# Mutating a minibinder against a Hyphomicrobium copper-binding protein

The starting design is a 91-residue minibinder that lays the face of a β-sheet against a patch made mostly of loops. That patch belongs to the target, a plastocyanin/azurin family copper-binding protein from Hyphomicrobium.

Target sequence: MPKIKLSVVLVGLLQFALTAPTSAGEIARVTINQLAFSPSDIEAKVGDTVEWINGDFIDHTATAKTGEWDVTIVAGHSAQLRLTRAGSFSYFCRVHPNMTGTINVVAN

Starting binder sequence: QPYRERRLSVKGLDVTVRATPLSANSQVAEATVPEEHAPALVERAQEIKRDNPGWRVAIKVDPAPDGRAIVDMAFQREGPLPFELLFRLLQ

Predicted complex (target, then binder):
């Protein structure tokens, strides 16, 4: 039972409480093709969302080297991560450790 | 995930390949070789793709220290892809 997916759905299902403003964050997109993240390095702000779109035929992960997050991106699908802390985060695919990227998150 | 390493002859070059199954039908394979040998592995993977039109094949070459390269490959077919089939095809 994917707790991350349930949490995202639960937030969406509580939209009656969404008298709160729509998120002002941007979506930064990273594609996965031929065992590579493209772009491999991105800049984003706290509150933005990264979306990995997996164009490969195998599952990949985007796993922070320091352990803050570990996102599985199923083949032919996408996955998202809300960026909540400023910092420079290197990440990799657990199956392909040389498949790497960096997200630089600046404060608002 | 369990893996196997095997020393193979790829285009006449001795290459140690680590193969890791991802499913019954797919594996990844990795080798670190002198950079001048990476094109032979790429060529072999491309031949496999050409000769097996139902398969999916992905290839990536990254630099490594001391004039080497890391060649990463992924293979998927309809039907099982056991270690022995993959290792045979890479030779």
């Amino acid at each position: 039972m994917p707790k991350i997916k349930l949490s995202v759905v639960l937030v969406g299902l509580l939209q009656f409480a969404l008298t709160a403003p729509t998120s002002a964050g941007e979506i930064a997109r990273v594609t996965i093709n031929q065992l590579a993240f493209s772009p491999s390095d991105i800049e984003a702000k706290v509150g933005d969302t990264v979306e990995w779109i997996n164009g490969d035929f195998i599952d990949h992960t985007a796993t922070a080297k320091t352990g803050e997050w570990d996102v599985t991106i199923v083949a032919g699908h996408s996955a998202q991560l809300r960026l909540t802390r400023a910092g420079s985060f290197s990440y990799f695919c657990r199956v392909h450790p040389n498949m790497t990227g960096t997200i630089n998150v600046v404060a608002n | 995930q369990p893996y196997r390493e095997r020393r193979l002859s790829v285009k006449g070059l001795d290459v140690t390949v680590r193969a890791t199954p991802l499913s019954a039908n797919s594996q990844v394979a990795e080798a670190t070789v002198p950079e001048e040998h990476a094109p032979a592995l790429v060529e072999r993977a491309q031949e496999i793709k050409r000769d097996n039109p139902g398969w999916r094949v992905a290839i990536k070459v990254d630099p490594a220290p001391d004039g080497r390269a890391i060649v990463d490959m992924a293979f998927q077919r309809e039907g099982p892809l056991p270690f022995e089939l993959l290792f045979r095809l890479l030779q």

Binder residues Arg56, Ala58, Ala74 and Gln76 gather around target Phe57, with Gln76 also hydrogen-bonding to its backbone. Binder Ala58 and Lys60 meet target Leu35. Nearby, binder Leu22 and Val28 cover target Ile58, Val95 and His96 between them, and binder Ile70 rests against target Asn98.

All structures and mutation effects here come from computational prediction, not measurement. Each round mutates the baseline, meaning the best binder so far.

## Round 1: p.Lys60Asn

Binder Lys60, on strand 4, lies against target Leu35 and Ala36. With asparagine here, is predicted binding stronger or weaker?

Stronger. Asn60 only grazes target Gln34, Leu35 and Ala36, while binder Ala74 gains contact with that leucine. The shorter side chain may let the sheet settle closer. This variant becomes the baseline.

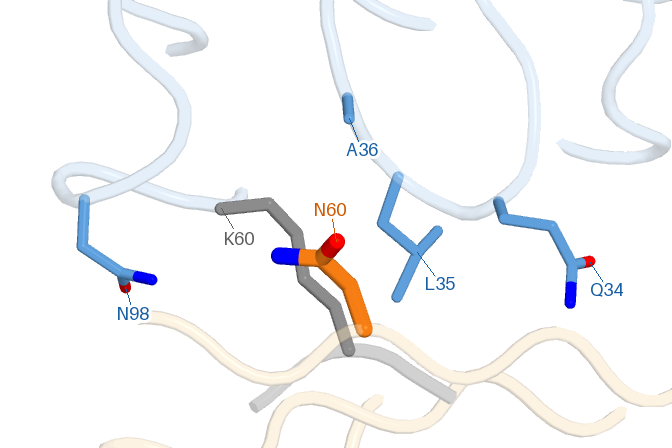
The p.Lys60Asn site beside target Gln34, Leu35, Ala36 and Asn98, with the old side chain gray, the new one orange and target residues blue. Here and below, any dashes link polar atoms that lie close in one sampled model; the text follows the consensus of the predictions, so the two can differ.

## Round 2: p.Ala74Glu

Binder Ala74, on strand 5, touches target Leu35 and Phe57. Does predicted binding drop with glutamate in its place?

Yes, it drops steeply. The variant has no reliably predicted placement on the target, plausibly because a larger, charged group fits poorly against two hydrophobic side chains. Ala74 stays.

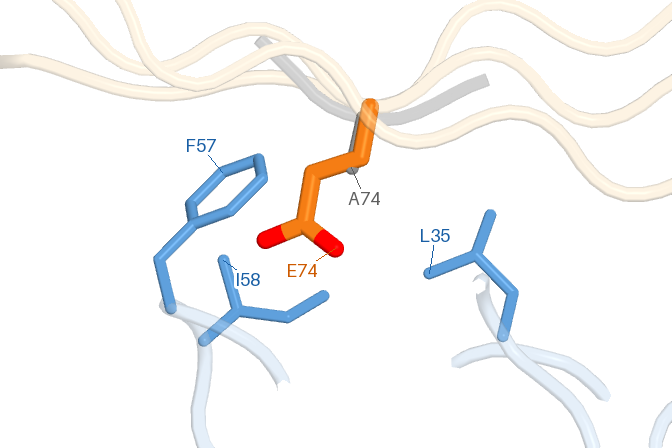
The p.Ala74Glu variant laid onto the earlier design's pose, with target Leu35, Phe57 and Ile58.

## Round 3: p.Asp72Tyr

Binder Asp72, on strand 5, just reaches target Leu35 and Asn98. Does tyrosine here reduce modelled binding?

Yes, it reduces it greatly. The arrangement of the complex becomes uncertain, so contacts cannot explain the loss, though the ring may simply lack room. Asp72 is retained.

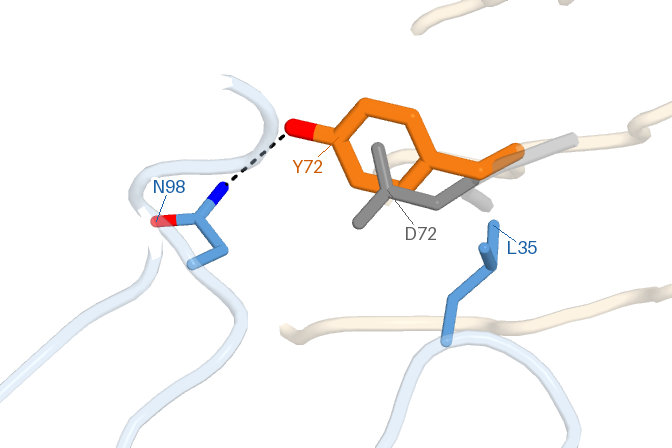
The p.Asp72Tyr site with target Leu35 and Asn98.

## Round 4: p.Asn60Arg/p.Gln76Met

Binder Asn60 brushes target Gln34, Leu35 and Ala36, while binder Gln76, on strand 5, leans on target Phe57. What consequence does this pair of mutations have for predicted binding?

Binding is predicted to weaken, and the baseline stands. Arg60 hydrogen-bonds to the backbone of target Leu35 and Asn98, and Met76 still meets target Phe57, but binder Ala74 loses target Leu35. A long residue at position 60 may undo the earlier settling despite its new bonds, although either mutation could be responsible.

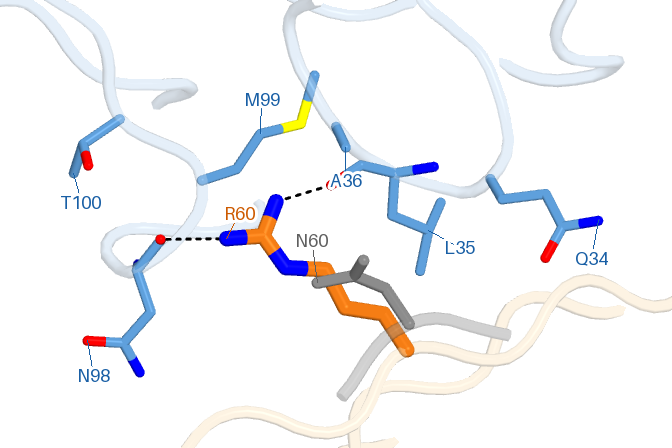
The p.Asn60Arg site with target residues including Gln34, Leu35, Ala36 and Asn98.

## Round 5: p.Glu30Tyr/p.Asp72Met

Binder Glu30, on strand 3, skims target Asn98, and binder Asp72 lightly meets target Leu35 and Asn98. Can replacing both acids be regarded as beneficial for predicted engagement?

No, it is highly detrimental, and neither mutation is kept. No dependable binding geometry emerges. Both variants that put a larger, uncharged residue at position 72 fare badly, but here Tyr30 may share the blame.

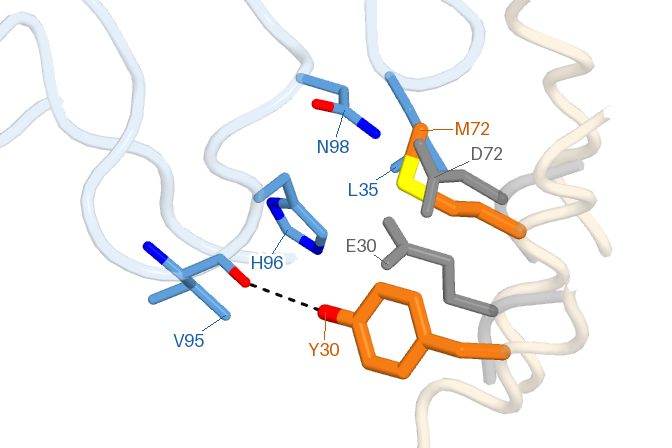
The p.Glu30Tyr/p.Asp72Met sites with target Leu35, Val95, His96 and Asn98.

## Round 6: p.Arg56Asn/p.Met73Phe

Binder Arg56, on strand 4, flanks target Phe57, and binder Met73, on strand 5, has marginal contact with target Leu35. Is this variant's computed binding stronger or weaker?

Neither; it is about equal, so the baseline remains. Asn56 and Phe73 make the same contacts as their predecessors. Unless the two effects cancel, arginine's length and charge seem dispensable here.

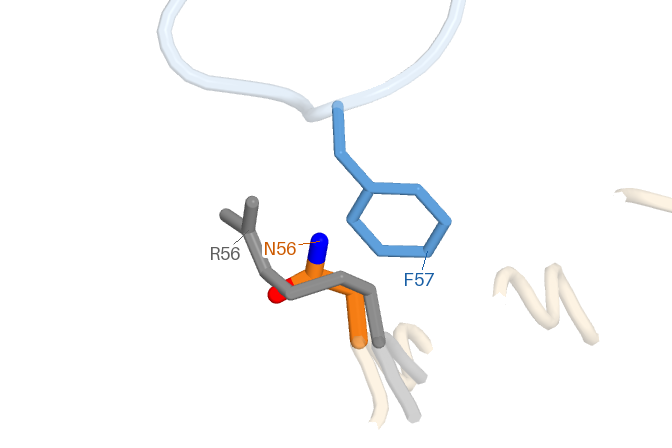
The p.Arg56Asn site with target Phe57.

## Round 7: p.Ile59Val/p.Val61Ala

On binder strand 4, Ile59 grazes target Gln34, and Val61 has no lasting target contact. Does predicted binding drop when both are trimmed?

No, it climbs, and both mutations enter the baseline. The backbone of Val59 now hydrogen-bonds to target Gln34, while Ala61 stays out of contact. Smaller side chains may let the strand shift into bonding position, but neither mutation can be credited alone.

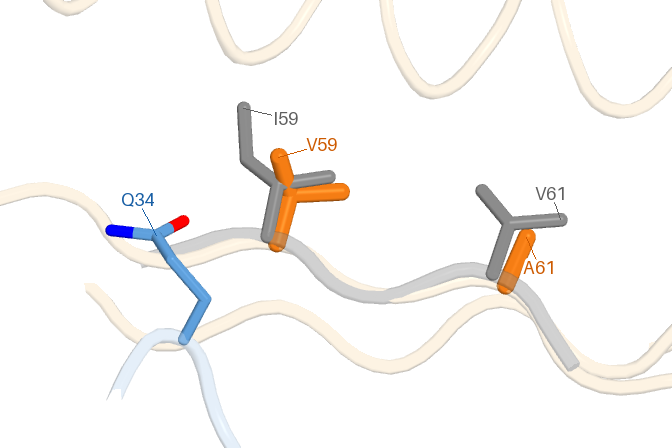
The p.Ile59Val/p.Val61Ala sites with target Gln34.

## Round 8: p.Ala45Leu

Binder Ala45 sits in helix 1 without any consistent target contact. Does leucine here reduce predicted binding?

No, it holds. Leu45 also lies away from the interface, which probably explains why the extra bulk matters little. The mutation is not carried forward.

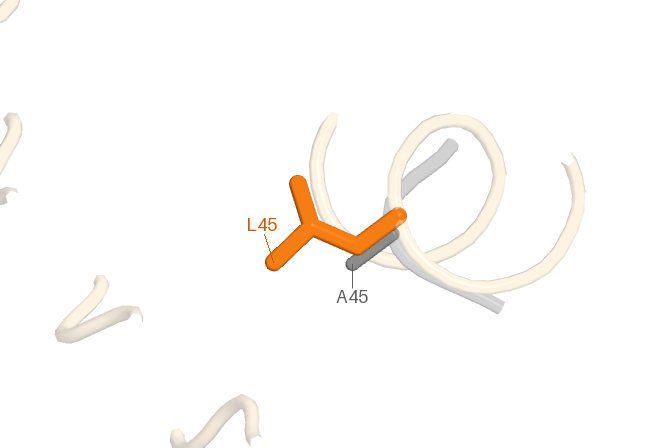
The p.Ala45Leu site, with no target residue near enough to draw.

## Round 9: p.Asn60Phe

Binder Asn60 sits lightly against target Gln34, Leu35 and Ala36. What does phenylalanine here do to modelled binding?

Modelled binding becomes far weaker, and Asn60 stays. The binder can no longer be placed with confidence. A rigid, bulky ring may prevent the close approach that asparagine permits.

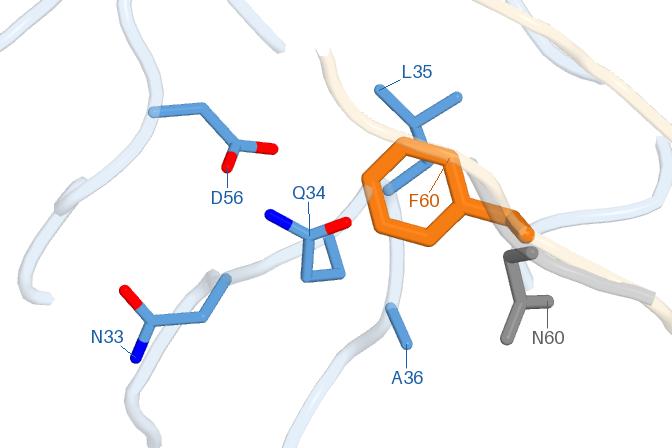
The p.Asn60Phe variant laid onto the earlier design's pose, with target Asn33, Gln34, Leu35, Ala36 and Asp56.

## Round 10: p.Gln76Phe

Binder Gln76 rests against target Phe57. Can an aromatic ring at this position be regarded as beneficial for predicted engagement?

No, it is detrimental, and Gln76 is kept. Phe76 touches the same target residue, so the contacts leave the loss unexplained. Glutamine's polar tip may suit the nearby target backbone, to which it bonds in the starting design.

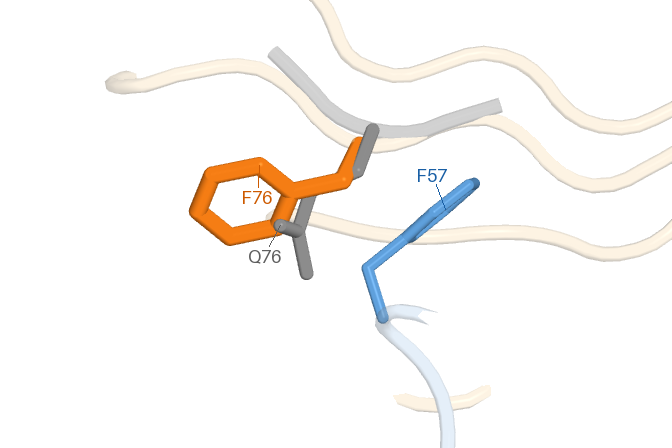
The p.Gln76Phe site with target Phe57.

## Round 11: p.Ala74Val

The methyl group of binder Ala74 nestles against target Leu35 and Phe57. With valine, is binding expected to be stronger or weaker?

Weaker, by a wide margin. Val74 keeps both contacts and adds target Ile58 and His96, yet these may reflect crowding more than fit. Since hydrophobic valine and charged glutamate both fare poorly, size is the likely shared problem. The baseline keeps alanine.

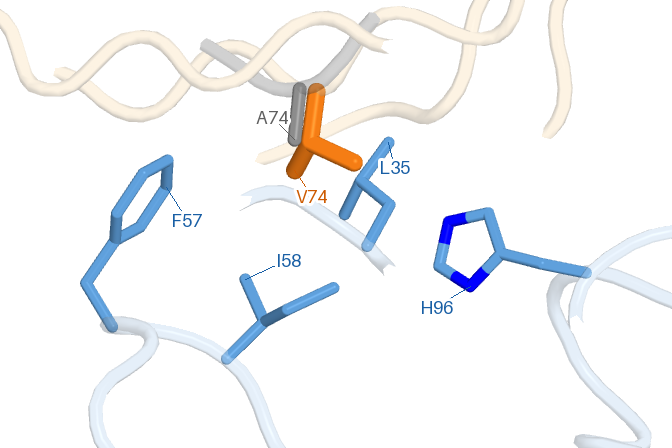
The p.Ala74Val site with target Leu35, Phe57, Ile58 and His96.

## Round 12: p.Ala58Met

Binder Ala58, on strand 4, fits against target Gln34, Leu35 and Phe57. Does predicted binding drop with methionine?

Yes, it drops sharply, and the mutation is discarded. Met58 newly reaches target Asp56 and Ile58, but binder Val59 loses its bond to target Gln34, and binder Ala74 loses target Leu35. The long side chain appears to wedge the sheet away from that loop.

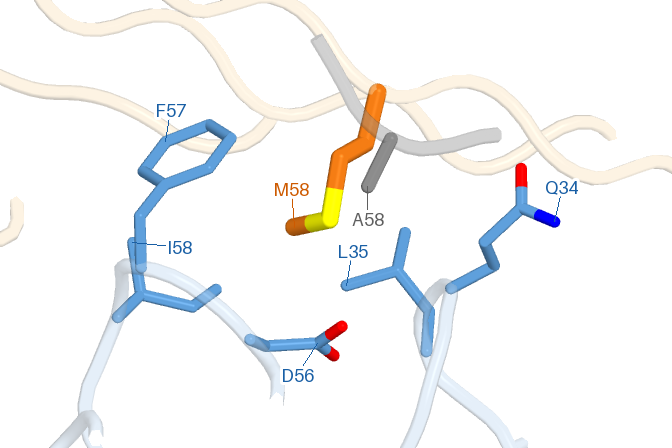
The p.Ala58Met site with target Gln34, Leu35, Asp56, Phe57 and Ile58.

## Round 13: p.Ser26Thr

Binder Ser26, on strand 3, makes no sustained contact with the target. Does threonine here reduce computed binding?

No, it increases it, and Thr26 joins the baseline. The new residue just brushes target Ile58, a thin explanation by itself. Threonine's preference for β-strands may also steady this part of the sheet.

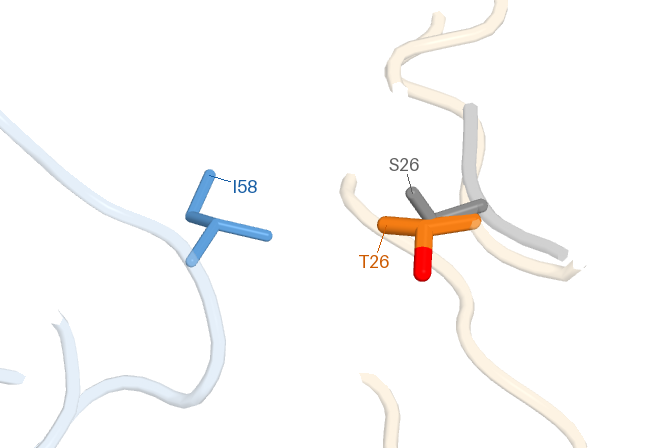
The p.Ser26Thr site with target Ile58.

## Round 14: p.Asn60Ile

Binder Asn60 still skims target Gln34, Leu35 and Ala36. What consequence does isoleucine have for predicted binding?

Binding is predicted to weaken, so asparagine remains. Ile60 presses against target Leu35, but the backbone bond from binder Val59 to target Gln34 disappears. Taken with the lysine, arginine and phenylalanine variants, this suggests that position 60 suits a compact, polar residue.

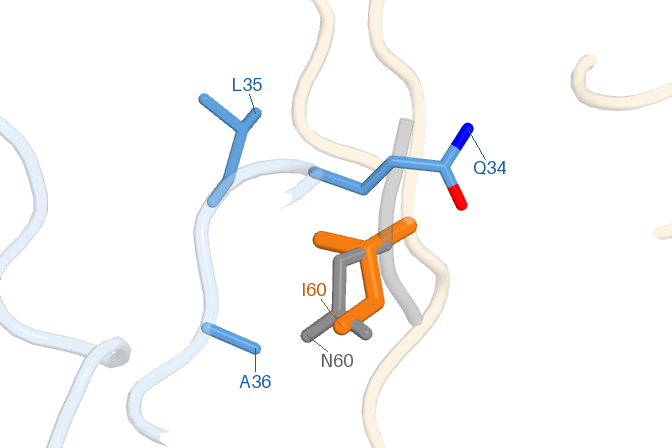
The p.Asn60Ile site with target Gln34, Leu35 and Ala36.

## Round 15: p.Ala58Gly

Binder Ala58 contacts target Gln34, Leu35 and Phe57. Can removing its methyl group be regarded as beneficial for modelled engagement?

No, it is detrimental, and Ala58 stays. Gly58 retains only faint contact with those residues. Alanine seems to fill a space that methionine overfills and glycine leaves empty, and glycine may also loosen the strand.

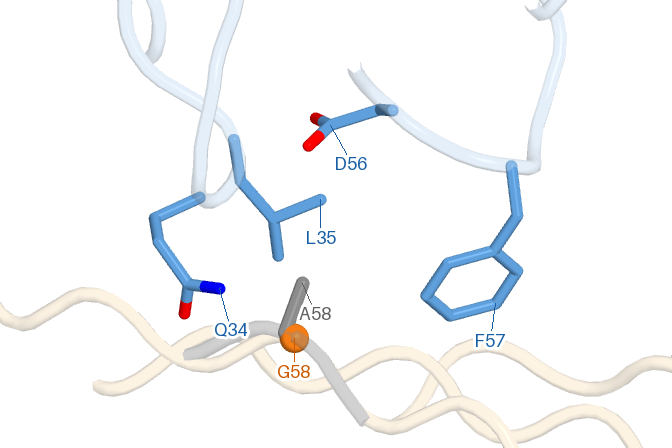
The p.Ala58Gly site with target Gln34, Leu35, Asp56 and Phe57.

## Round 16: p.Ile70Glu/p.Gln76Leu

On binder strand 5, Ile70 lies against target Asn98, and Gln76 against target Phe57. With both replaced, is predicted binding stronger or weaker?

Much weaker, so the baseline is unchanged. Both contacts persist, and Glu70 even adds a hydrogen bond to target Asn98, leaving no obvious cause. Partly burying a charge at position 70 or losing the amide at position 76 could be costly, but this round cannot separate the two.

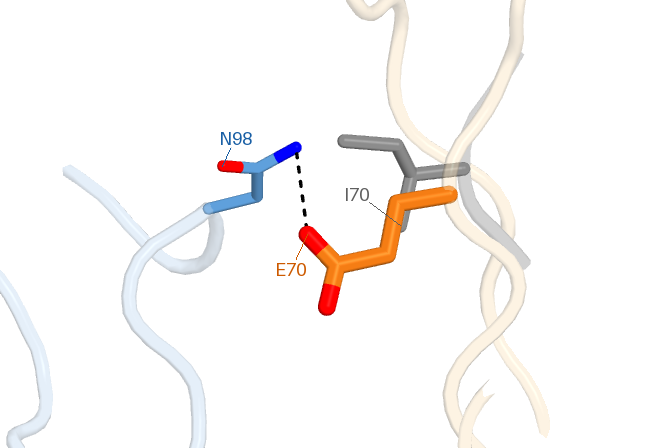
The p.Ile70Glu site with target Asn98.

## Round 17: p.Pro63Glu

Binder Pro63, on strand 4, has no regular partner on the target. Does computed binding drop with glutamate?

No, it holds steady. Glu63 finds no partner either, so its charge probably has little bearing on the interface. The baseline retains proline.

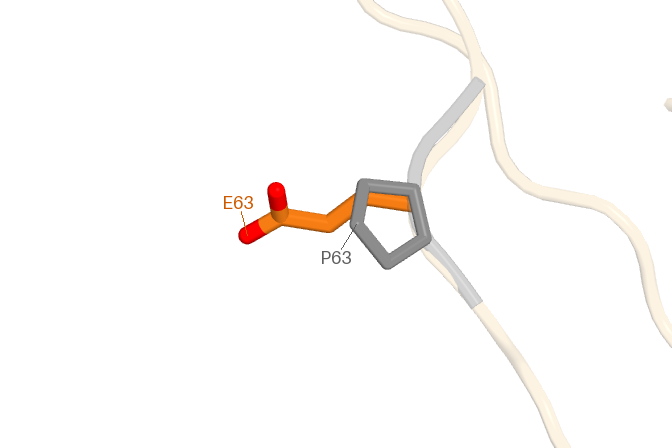
The p.Pro63Glu site, with no target residue close enough to show.

## Round 18: p.Val28Leu

Binder Val28, on strand 3, now makes only glancing contact with target Ile58, Val95 and His96. Does leucine reduce predicted binding?

No, it stays about level. Leu28 meets the same residues just as lightly, suggesting a loose edge with room for an extra carbon. Val28 is kept.

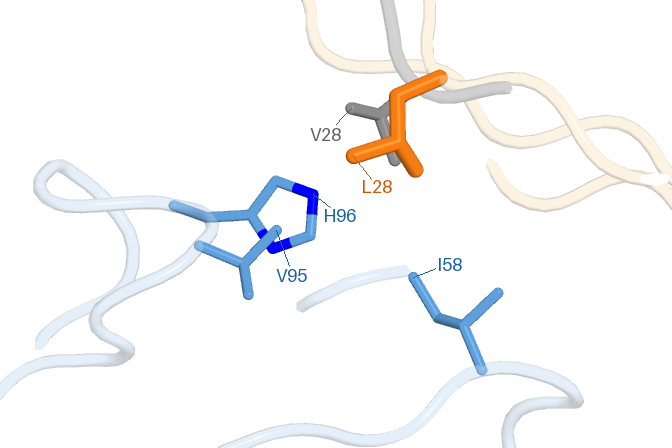
The p.Val28Leu site with target Ile58, Val95 and His96.

## The design carrying p.Ser26Thr/p.Ile59Val/p.Lys60Asn/p.Val61Ala

The best design overall is the baseline from round 13. Its predicted binding is far better than that of the starting design, and its interface is modelled with confidence.

Final binder sequence: QPYRERRLSVKGLDVTVRATPLSANTQVAEATVPEEHAPALVERAQEIKRDNPGWRVAVNADPAPDGRAIVDMAFQREGPLPFELLFRLLQ

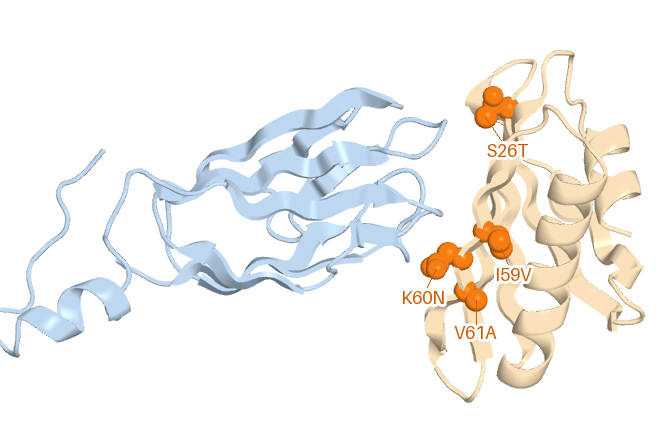
The whole final complex, with the target pale blue, the binder pale orange and side chains that differ from the start as orange spheres.

## What this target wants from a binder

The predictions favor a sheet that lies close against target Leu35 and Phe57. Binder Ala58 and Ala74 form its center, where a methyl group appears to be the best fit. Every larger residue tried at either position is heavily penalized, and glycine at position 58 also loses ground.

Beside this center, they favor compact, polar Asn60 and the Val59/Ala61 pair, with a backbone hydrogen bond from Val59 to target Gln34. Binder Arg56 and Gln76 flank target Phe57. Position 56 appears to tolerate asparagine, whereas every variant with a hydrophobic residue at 76 fares worse, though only phenylalanine is tested alone.

At the rim, threonine is favored over serine at binder position 26, and binder Leu22 covers target Ile58. Binder Asp72 meets target His96, while binder Ile70 and a hydrogen bond from binder Asp62 engage target Asn98.

The predictions argue against added bulk at binder positions 58, 74 and probably 72, and against long or hydrophobic residues at 60. Extra contacts alone are a poor guide, since several variants gain them and are still predicted to bind more weakly.